The target was the CarD-like/TRCF RNAP-interacting domain-containing protein from Jeotgalibaca.

Target sequence: MYQVEDYIIYGNEGVCQIEAIEMLDLLKSGKEKAYYVLQPVYRNGTVYTPVDTKVFMRHVITEEAANDLIDQMPSIRAEASGPTNASILKNKYTAAIQENNATDLIQLIKSIYKKAAIAQEKNKKMGQTDKFFLRKSEDLLYGELAVALDMPRNRVRDHVEQRLADLARK

Starting minibinder: MEDLIELIEELLQKIAKELKRNPDDMEVSIVVDEERDEDGKVVAIEITIYVFFDGNGRYIKMSKKYYLFHRELR

Folding the sequences together gives this model.
């Protein structure tokens, strides 16, 4: 299904490129298994995972799909409320990221910003759990968009803002 | 590199012994993070191993970080 040089989303690692497919006997069982060798795009490291892994994998979205996703960002609804217990909140956010869906990431990001705006009206700061998962979710989203749009990740936010501003003038 | 593979294999053998399971019954995914100095040399690696058991989606996660010493160049 996946080929060498493909860009893919792998579980919570985010965007990786398939560097190789290798036959390895990592468990010293006497039987070699086929592994993807993945290179994370935005950090130094390597992932070895069986070609039949149960970890979530999919291709990075196309440029067309990325542009469509950006255009629909304003219409994605934020959730108004959530758990107040930090442990339960962390589990909810972790589960949402594990869905590995760009629309779900946008919903999560918008929900955290909405929660932060409500907290500011009450003179409260954004919680540490919210800060951590906002950064993680934005890194994942902008990383995928950067690859799909063939631009540096640090240019994606400005590109998105400009495209949405252009749309709003209509 | 073969040194990295040897570290992975050593760690997996410890995990398999601790779990008392046949290696053929385990699905293993390995995530390696590298820290590099200004010259691009690897100074630390962190190996995270996810062990999945067939048919239920549960996993065990184990991590170990190795610091690598480099010769003085000057």
């Amino acid at each position: 299904m996946y080929q060498v040089e493909d860009y893919i989303i792998y579980g919570n690692e985010g965007v990786c490129q398939i560097e190789a497919i290798e036959m390895l006997d990592l468990l010293k069982s006497g039987k070699e298994k086929a592994y993807y060798v993945l290179q994370p795009v935005y950090r130094n490291g390597t992932v070895y995972t069986p070609v039949d892994t149960k970890v979530f994998m999919r291709h990075v979205i196309t440029e067309e799909a990325a542009n469509d996703l950006i255009d629909q960002m304003p219409s994605i609804r934020a959730e108004a409320s959530g758990p107040t217990n930090a442990s339960i909140l962390k589990n909810k956010y972790t589960a949402a990221i594990q869905e590995n869906n760009a629309t779900d990431l946008i919903q999560l990001i918008k929900s955290i910003y909405k929660k932060a705006a409500i907290a500011q009206e009450k003179n409260k700061k954004m919680g540490q759990t919210d800060k951590f998962f906002l950064r993680k979710s934005e890194d994942l989203l902008y990383g995928e968009l950067a690859v799909a749009l063939d631009m540096p990740r640090n240019r994606v936010r400005d590109h998105v803002e400009q495209r949405l501003a252009d749309l709003a003038r209509k | 590199m073969e040194d990295l593979i040897e570290l992975i294999e050593e760690l997996l053998q410890k995990i398999a012994k601790e779990l008392k399971r046949n290696p053929d019954d385990m699905e293993v995914s390995i995530v390696v993070d590298e820290e590099r100095d200004e010259d691009g040399k690897v100074v630390a690696i962190e190996i995270t191993i996810y062990v999945f058991f067939d048919g239920n989606g549960r996993y065990i996660k184990m991590s170990k970080k190795y610091y690598l010493f480099h010769r003085e160049l000057r």

All structures and outcomes here are computational predictions, untested by experiment.

## Mutant 1: L4I/E27L

L4I/E27L was predicted to bind about as strongly as the parent sequence, the starting design, and was not kept. On the binder's first strand, L27 still lay against the target's P50 and K54 but lost glutamate's hydrogen bonds to T53 and the K54 backbone, suggesting these were dispensable. In the first helix, L4 had only grazed the target's Y48, and I4 made no lasting contact.

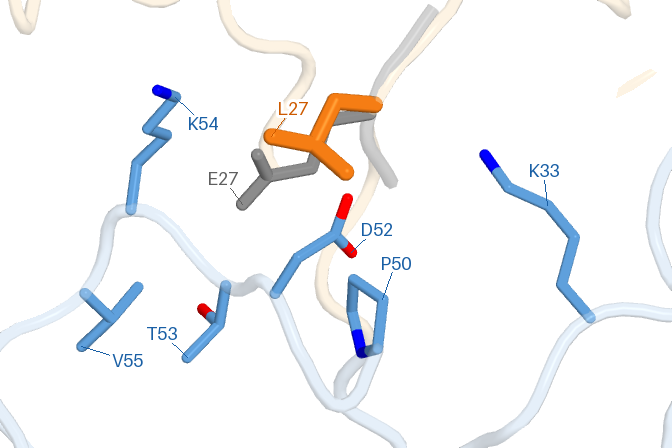
E27L near the target's P50, T53 and K54, with the old side chain gray, the new one orange and target residues blue. Here and below, any dashes link polar atoms that lie close in one sampled model; the description keeps to bonds found in a majority of the models.

## Mutant 2: P23Q/F52R

P23Q/F52R was predicted to engage the target about as well as the parent sequence, which stayed. Q23, in a binder loop, rested on the target's L27 as proline had. On the second strand, R52 preserved phenylalanine's contact with the target's V55, perhaps through arginine's long hydrocarbon stem.

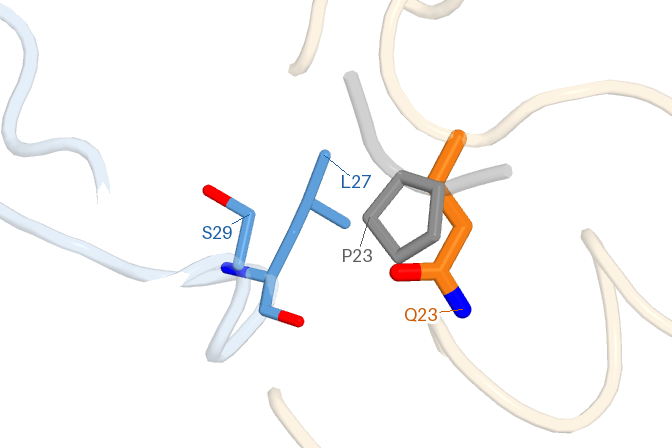
P23Q beside the target's L27 and S29.

## Mutant 3: M26I/V32H/E34H

With M26I/V32H/E34H, predicted engagement fell far below that of the parent sequence, and the mutant was dropped. The binder's M26 had merely brushed the target, but V32 and E34 had paired backbone to backbone with the target's T46 and N44. The histidines may have disrupted that pairing, though the mutant's position was too uncertain to tell.

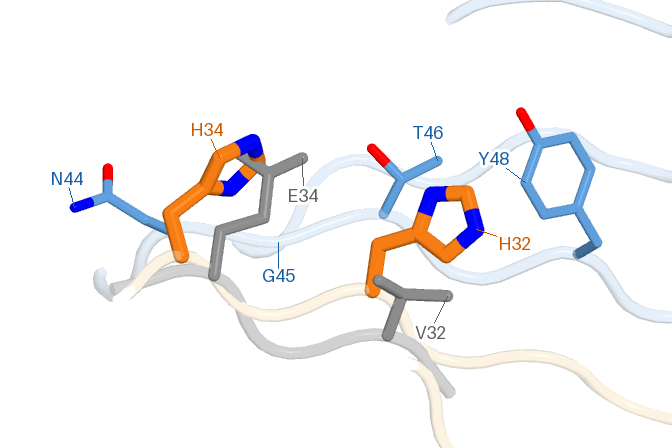
V32H/E34H with the target's N44, G45, T46 and Y48.

## Mutant 4: L12F/D33E

L12F/D33E was expected to bind less strongly than the parent sequence and was discarded. The binder's E33 retained aspartate's salt bridge to the target's R43. In the helix, L12 had touched the target's L26 and L27, whereas F12 reached only L27, and the binder's E9 lost its salt bridge to the target's K28. The bulkier ring may have shifted the helix against this loop.

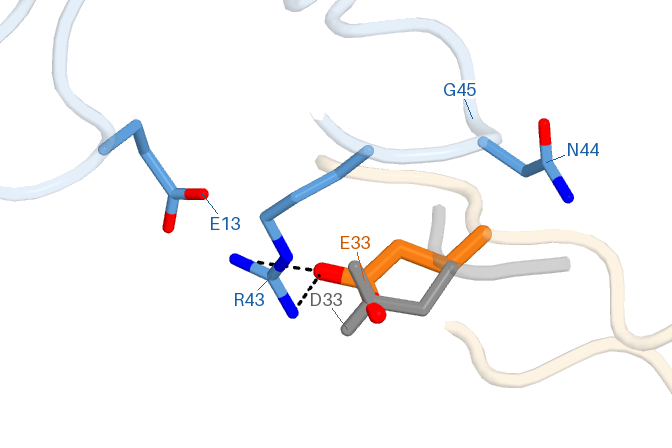
D33E among the target's E13, R43, N44 and G45.

## Mutant 5: E9Q/I30V/R36L

E9Q/I30V/R36L engaged the target more strongly than the parent sequence in the predictions and became the new parent. The binder's Q9 stayed against the target's L26 and K28, trading a salt bridge to K28 for a hydrogen bond to the D25 backbone, which an amide can donate and a charged glutamate cannot. V30 preserved the backbone pairing and packing with the target's Y48, and L36 touched the target's N44 as arginine had. Which swap mattered remained unresolved.

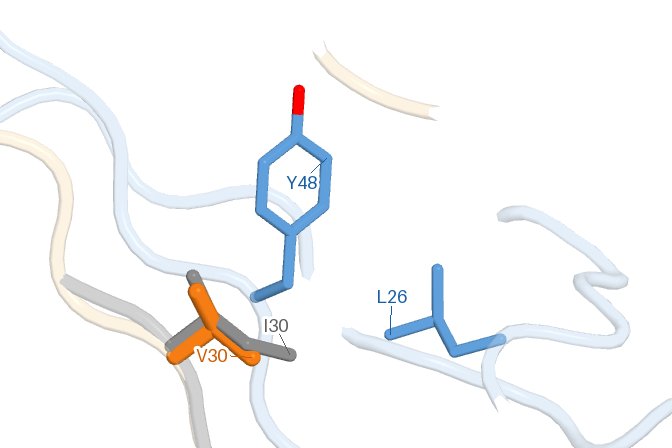
I30V next to the target's L26 and Y48.

## Mutant 6: Q9N/E34W

Q9N/E34W reduced predicted engagement relative to the parent sequence and was set aside. One carbon shorter than glutamine, the binder's N9 lost the target's D25 and L26 and touched only K28. W34 remained paired with the target's N44 and spread onto G45 and T46, but the binder's V32 lost its hydrogen bond to the target's R43. Either swap could have been responsible.

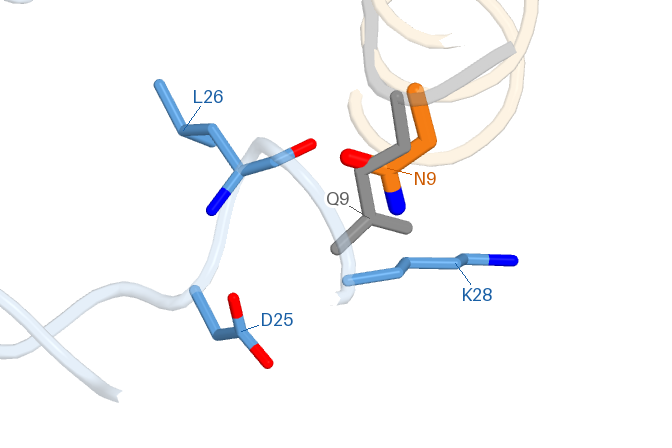
Q9N facing the target's D25, L26 and K28.

## Mutant 7: E27S/D33W/D54N

E27S/D33W/D54N was computed to bind about as strongly as the parent sequence, which remained in place. The binder's small S27 gave up glutamate's polar contacts with the target's K54, but also removed a negative charge near the target's D52. W33 exchanged the salt bridge to the target's R43 for packing across E13, P40, R43 and G45. These losses and gains may have balanced. Binder loop position 54 had no stable contact before or after.

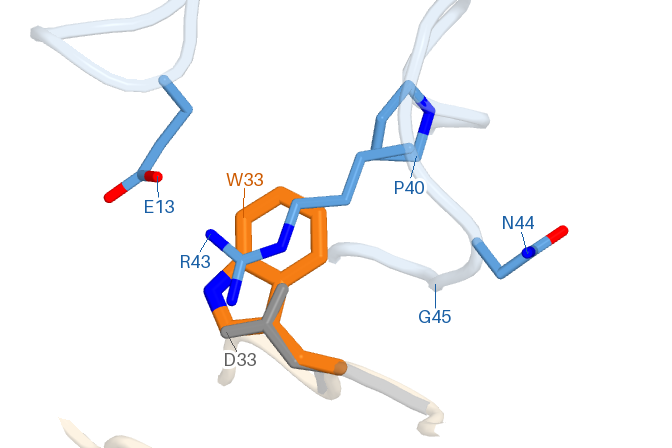
D33W with the target's E13, P40, R43 and G45.

## Mutant 8: I8M/S29E

I8M/S29E was modelled as engaging the target less strongly than the parent sequence and was not kept. In the helix, M8 added the target's L26 to an existing contact with Y48. On the strand, S29 had hydrogen-bonded to the target's Y10, T49 and T53, while E29 held only the bond to Y10, and the binder's E34 came unpaired from the target's N44. Glutamate was plausibly too long for this cluster of hydroxyls.

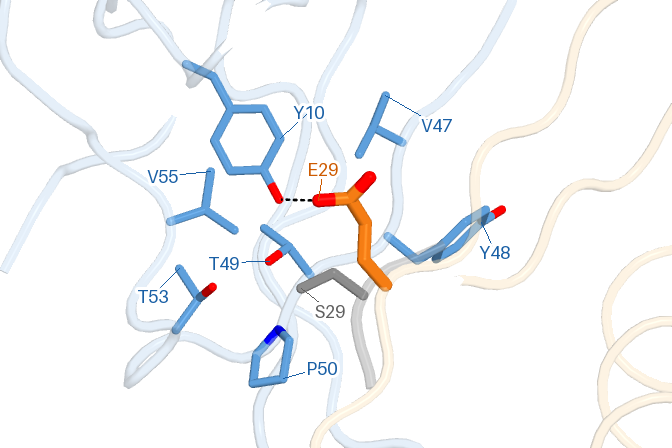
S29E among the target's Y10, V47, T49 and T53.

## Mutant 9: N56E/Y59P

N56E/Y59P improved predicted engagement over the parent sequence and took its place. Both positions lay in a binder loop, with no persistent target contact before or after, so the contacts did not explain the gain. Proline restricts the backbone and might have steadied the loop, but that is conjecture.

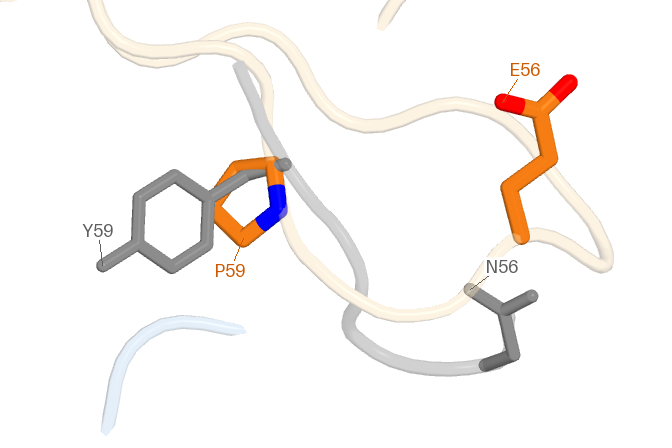
N56E/Y59P, with the old binder laid onto the new pose and no target residue close enough to draw.

## Mutant 10: Q9F/V30I/V31Y

Q9F/V30I/V31Y was predicted to bind far less strongly than the parent sequence and was discarded. The binder's F9 left the target's D25 and L26 for L27 and K28, while I5 and I8 lost the target's Y48, suggesting a displaced helix. Y31 touched the target's V47 but lost valine's contact with E13. I30 made the same contacts as V30, leaving the aromatic swaps as the likelier causes.

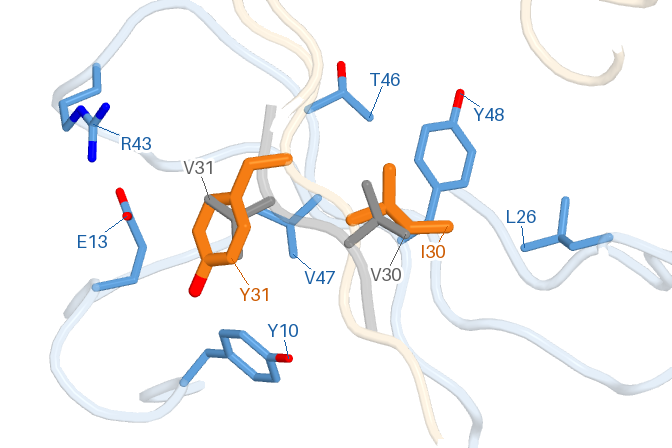
V30I/V31Y near the target's E13, V47 and Y48.

## Mutant 11: M26I/E27S/V43I

M26I/E27S/V43I was predicted to engage the target as strongly as the parent sequence, which was retained. The binder's I26 leaned on the target's L27 as methionine had, and position 43 stayed out of the interface. S27 again shed the bonds to the target's K54, along with one to T53, at little apparent cost. The tolerance of M26I here pointed to the histidines in mutant 3.

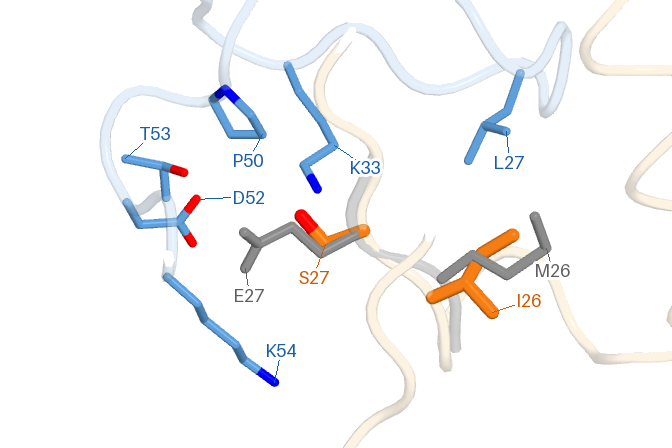
E27S/M26I with the target's L27, K33, P50, T53 and K54.

## Mutant 12: L12I/D33Y

L12I/D33Y left predicted engagement comparable to the parent sequence and was not carried forward. The binder's I12 held the target's L26 but lost L27. Y33 gave up the salt bridge to the target's R43, instead lying against E13, P40 and R43 and hydrogen-bonding to E13. As with tryptophan, an aromatic surface seemed able to stand in for the charge pair.

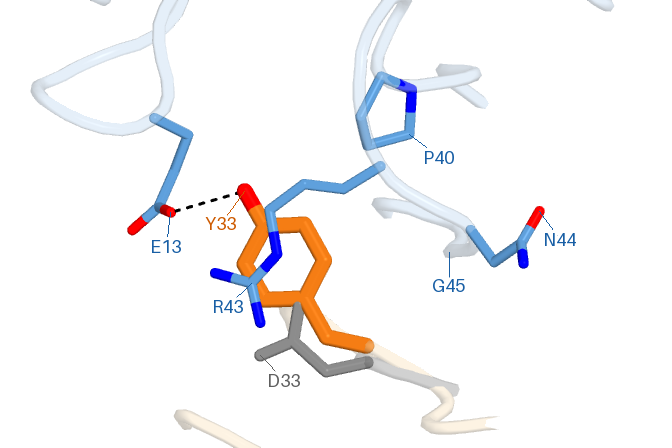
D33Y beside the target's E13, P40 and R43.

## Mutant 13: Q9K/D33E

Q9K/D33E was expected to bind about as strongly as the parent sequence, so the parent stayed. The binder's K9 lost the hydrogen bond to the target's D25 but still reached L26 and K28, suggesting that this packing mattered more than the bond. E33 touched the target's R43 without a salt bridge. Its apparent harmlessness made L12F the stronger suspect in mutant 4.

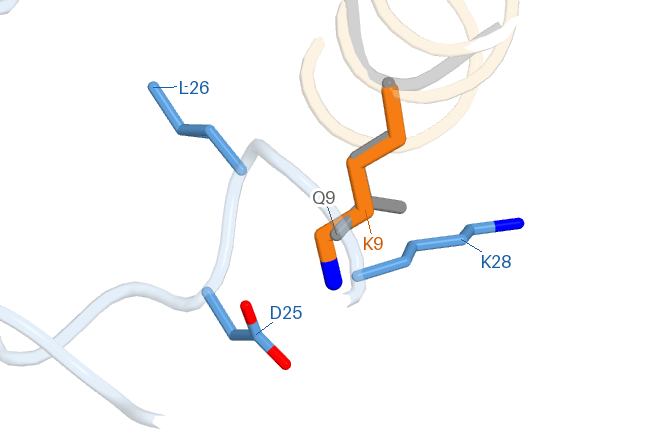
Q9K facing the target's D25, L26 and K28.

## Mutant 14: V30E/D54M

V30E/D54M engaged the target far less strongly than the parent sequence in the model and was dropped. The binder's E30 remained backbone-paired with the target's Y48 but no longer packed against it, and a charge probably suited this hydrophobic spot poorly. M54 also removed a salt bridge that the binder's D54 had by then formed with the target's K54, so both swaps may have contributed.

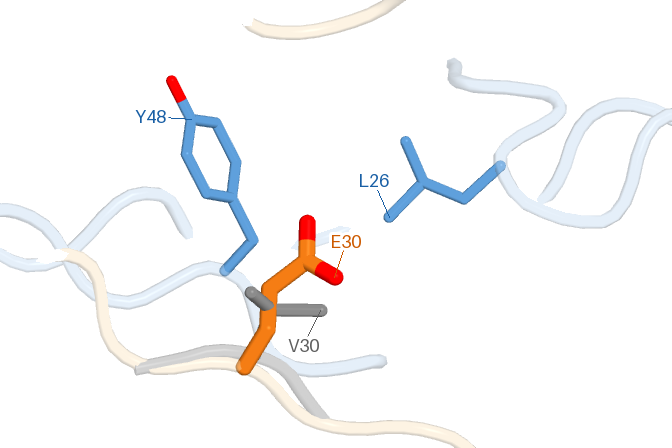
V30E next to the target's L26 and Y48.

## Mutant 15: S29D/R58K

S29D/R58K raised predicted engagement above that of the parent sequence and replaced it. The binder's D29 preserved serine's hydrogen bonds to the target's Y10, T49 and T53 and added contact with V55. Shorter than glutamate, aspartate apparently fitted a carboxylate among these hydroxyls. The binder's E27 also gained a salt bridge to the target's K33. Loop position 58 had no lasting contact either way, making S29D the likelier contributor, though it was not tested alone.

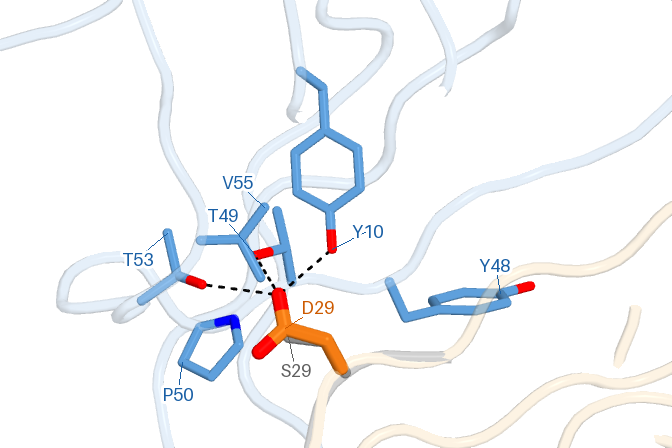
S29D among the target's Y10, T49, T53 and V55.

## Mutant 16: L4F/I5L/F52E

L4F/I5L/F52E was computed to bind less strongly than the parent sequence and was set aside. The binder's F4 lost leucine's contact with the target's Y48, and L5 only skimmed the target's L26, where isoleucine had met both L26 and Y48. E52 gave up phenylalanine's packing against the target's K54 and V55, merely grazing the lysine despite its opposite charge. Each swap shed packing, so none could be singled out.

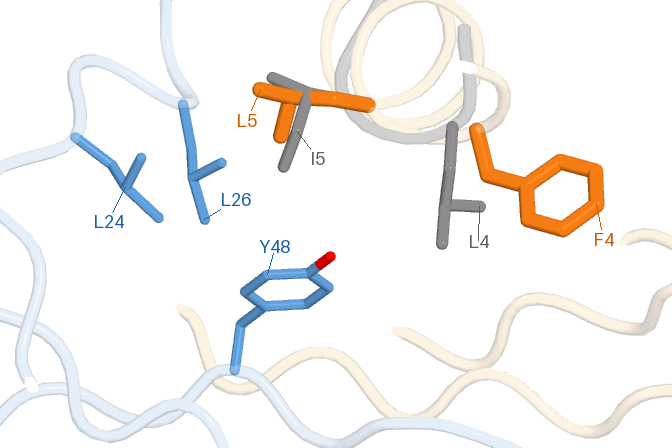
I5L/L4F near the target's L24, L26 and Y48.

## Mutant 17: Q9A/F52D

Q9A/F52D was predicted to engage the target far less strongly than the parent sequence and was discarded. The binder's A9 touched only the target's K28, losing D25 and L26, and its D52 lost the target's K54 and V55. Both side chains were probably too short to cover those surfaces.

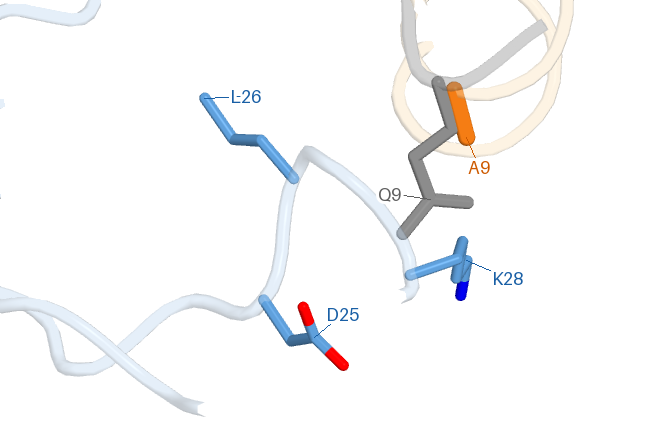
Q9A facing the target's D25, L26 and K28.

## What the target wants

The best design was mutant 15, carrying E9Q/S29D/I30V/R36L/N56E/R58K/Y59P. It was predicted to bind far better than the start, with a confidently modelled interface.

Final sequence: MEDLIELIQELLQKIAKELKRNPDDMEVDVVVDEELDEDGKVVAIEITIYVFFDGEGKPIKMSKKYYLFHRELR

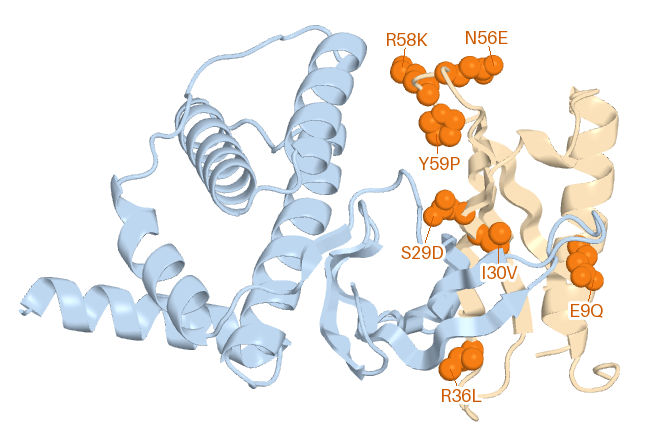
The final complex, with the target pale blue, the binder pale orange and side chains that differ from the start as orange spheres.

The predictions favored a binder strand paired through positions 30, 32 and 34 with the target's Y48, T46 and N44. Along it, they favored valine at 30 and 31, and a short polar residue at 29, especially aspartate, to meet the target's Y10, T49 and T53. Mutants with glutamate at 29 or 30, or bulky rings at 31, 32 or 34, fared worse. Binder positions 27 and 33 were more forgiving.

In the helix, the predictions favored aliphatic residues at 4, 5, 8 and 12 against the target's L26, L27 and Y48, rather than phenylalanine at 4 or 12. Binder position 9 seemed to need a long, flexible side chain, such as glutamine or lysine, that reached the target's L26. At binder position 52, phenylalanine or arginine maintained contact with the target's V55, while acidic residues lost it and look best avoided. Because swaps always came in groups, these preferences remain inferences.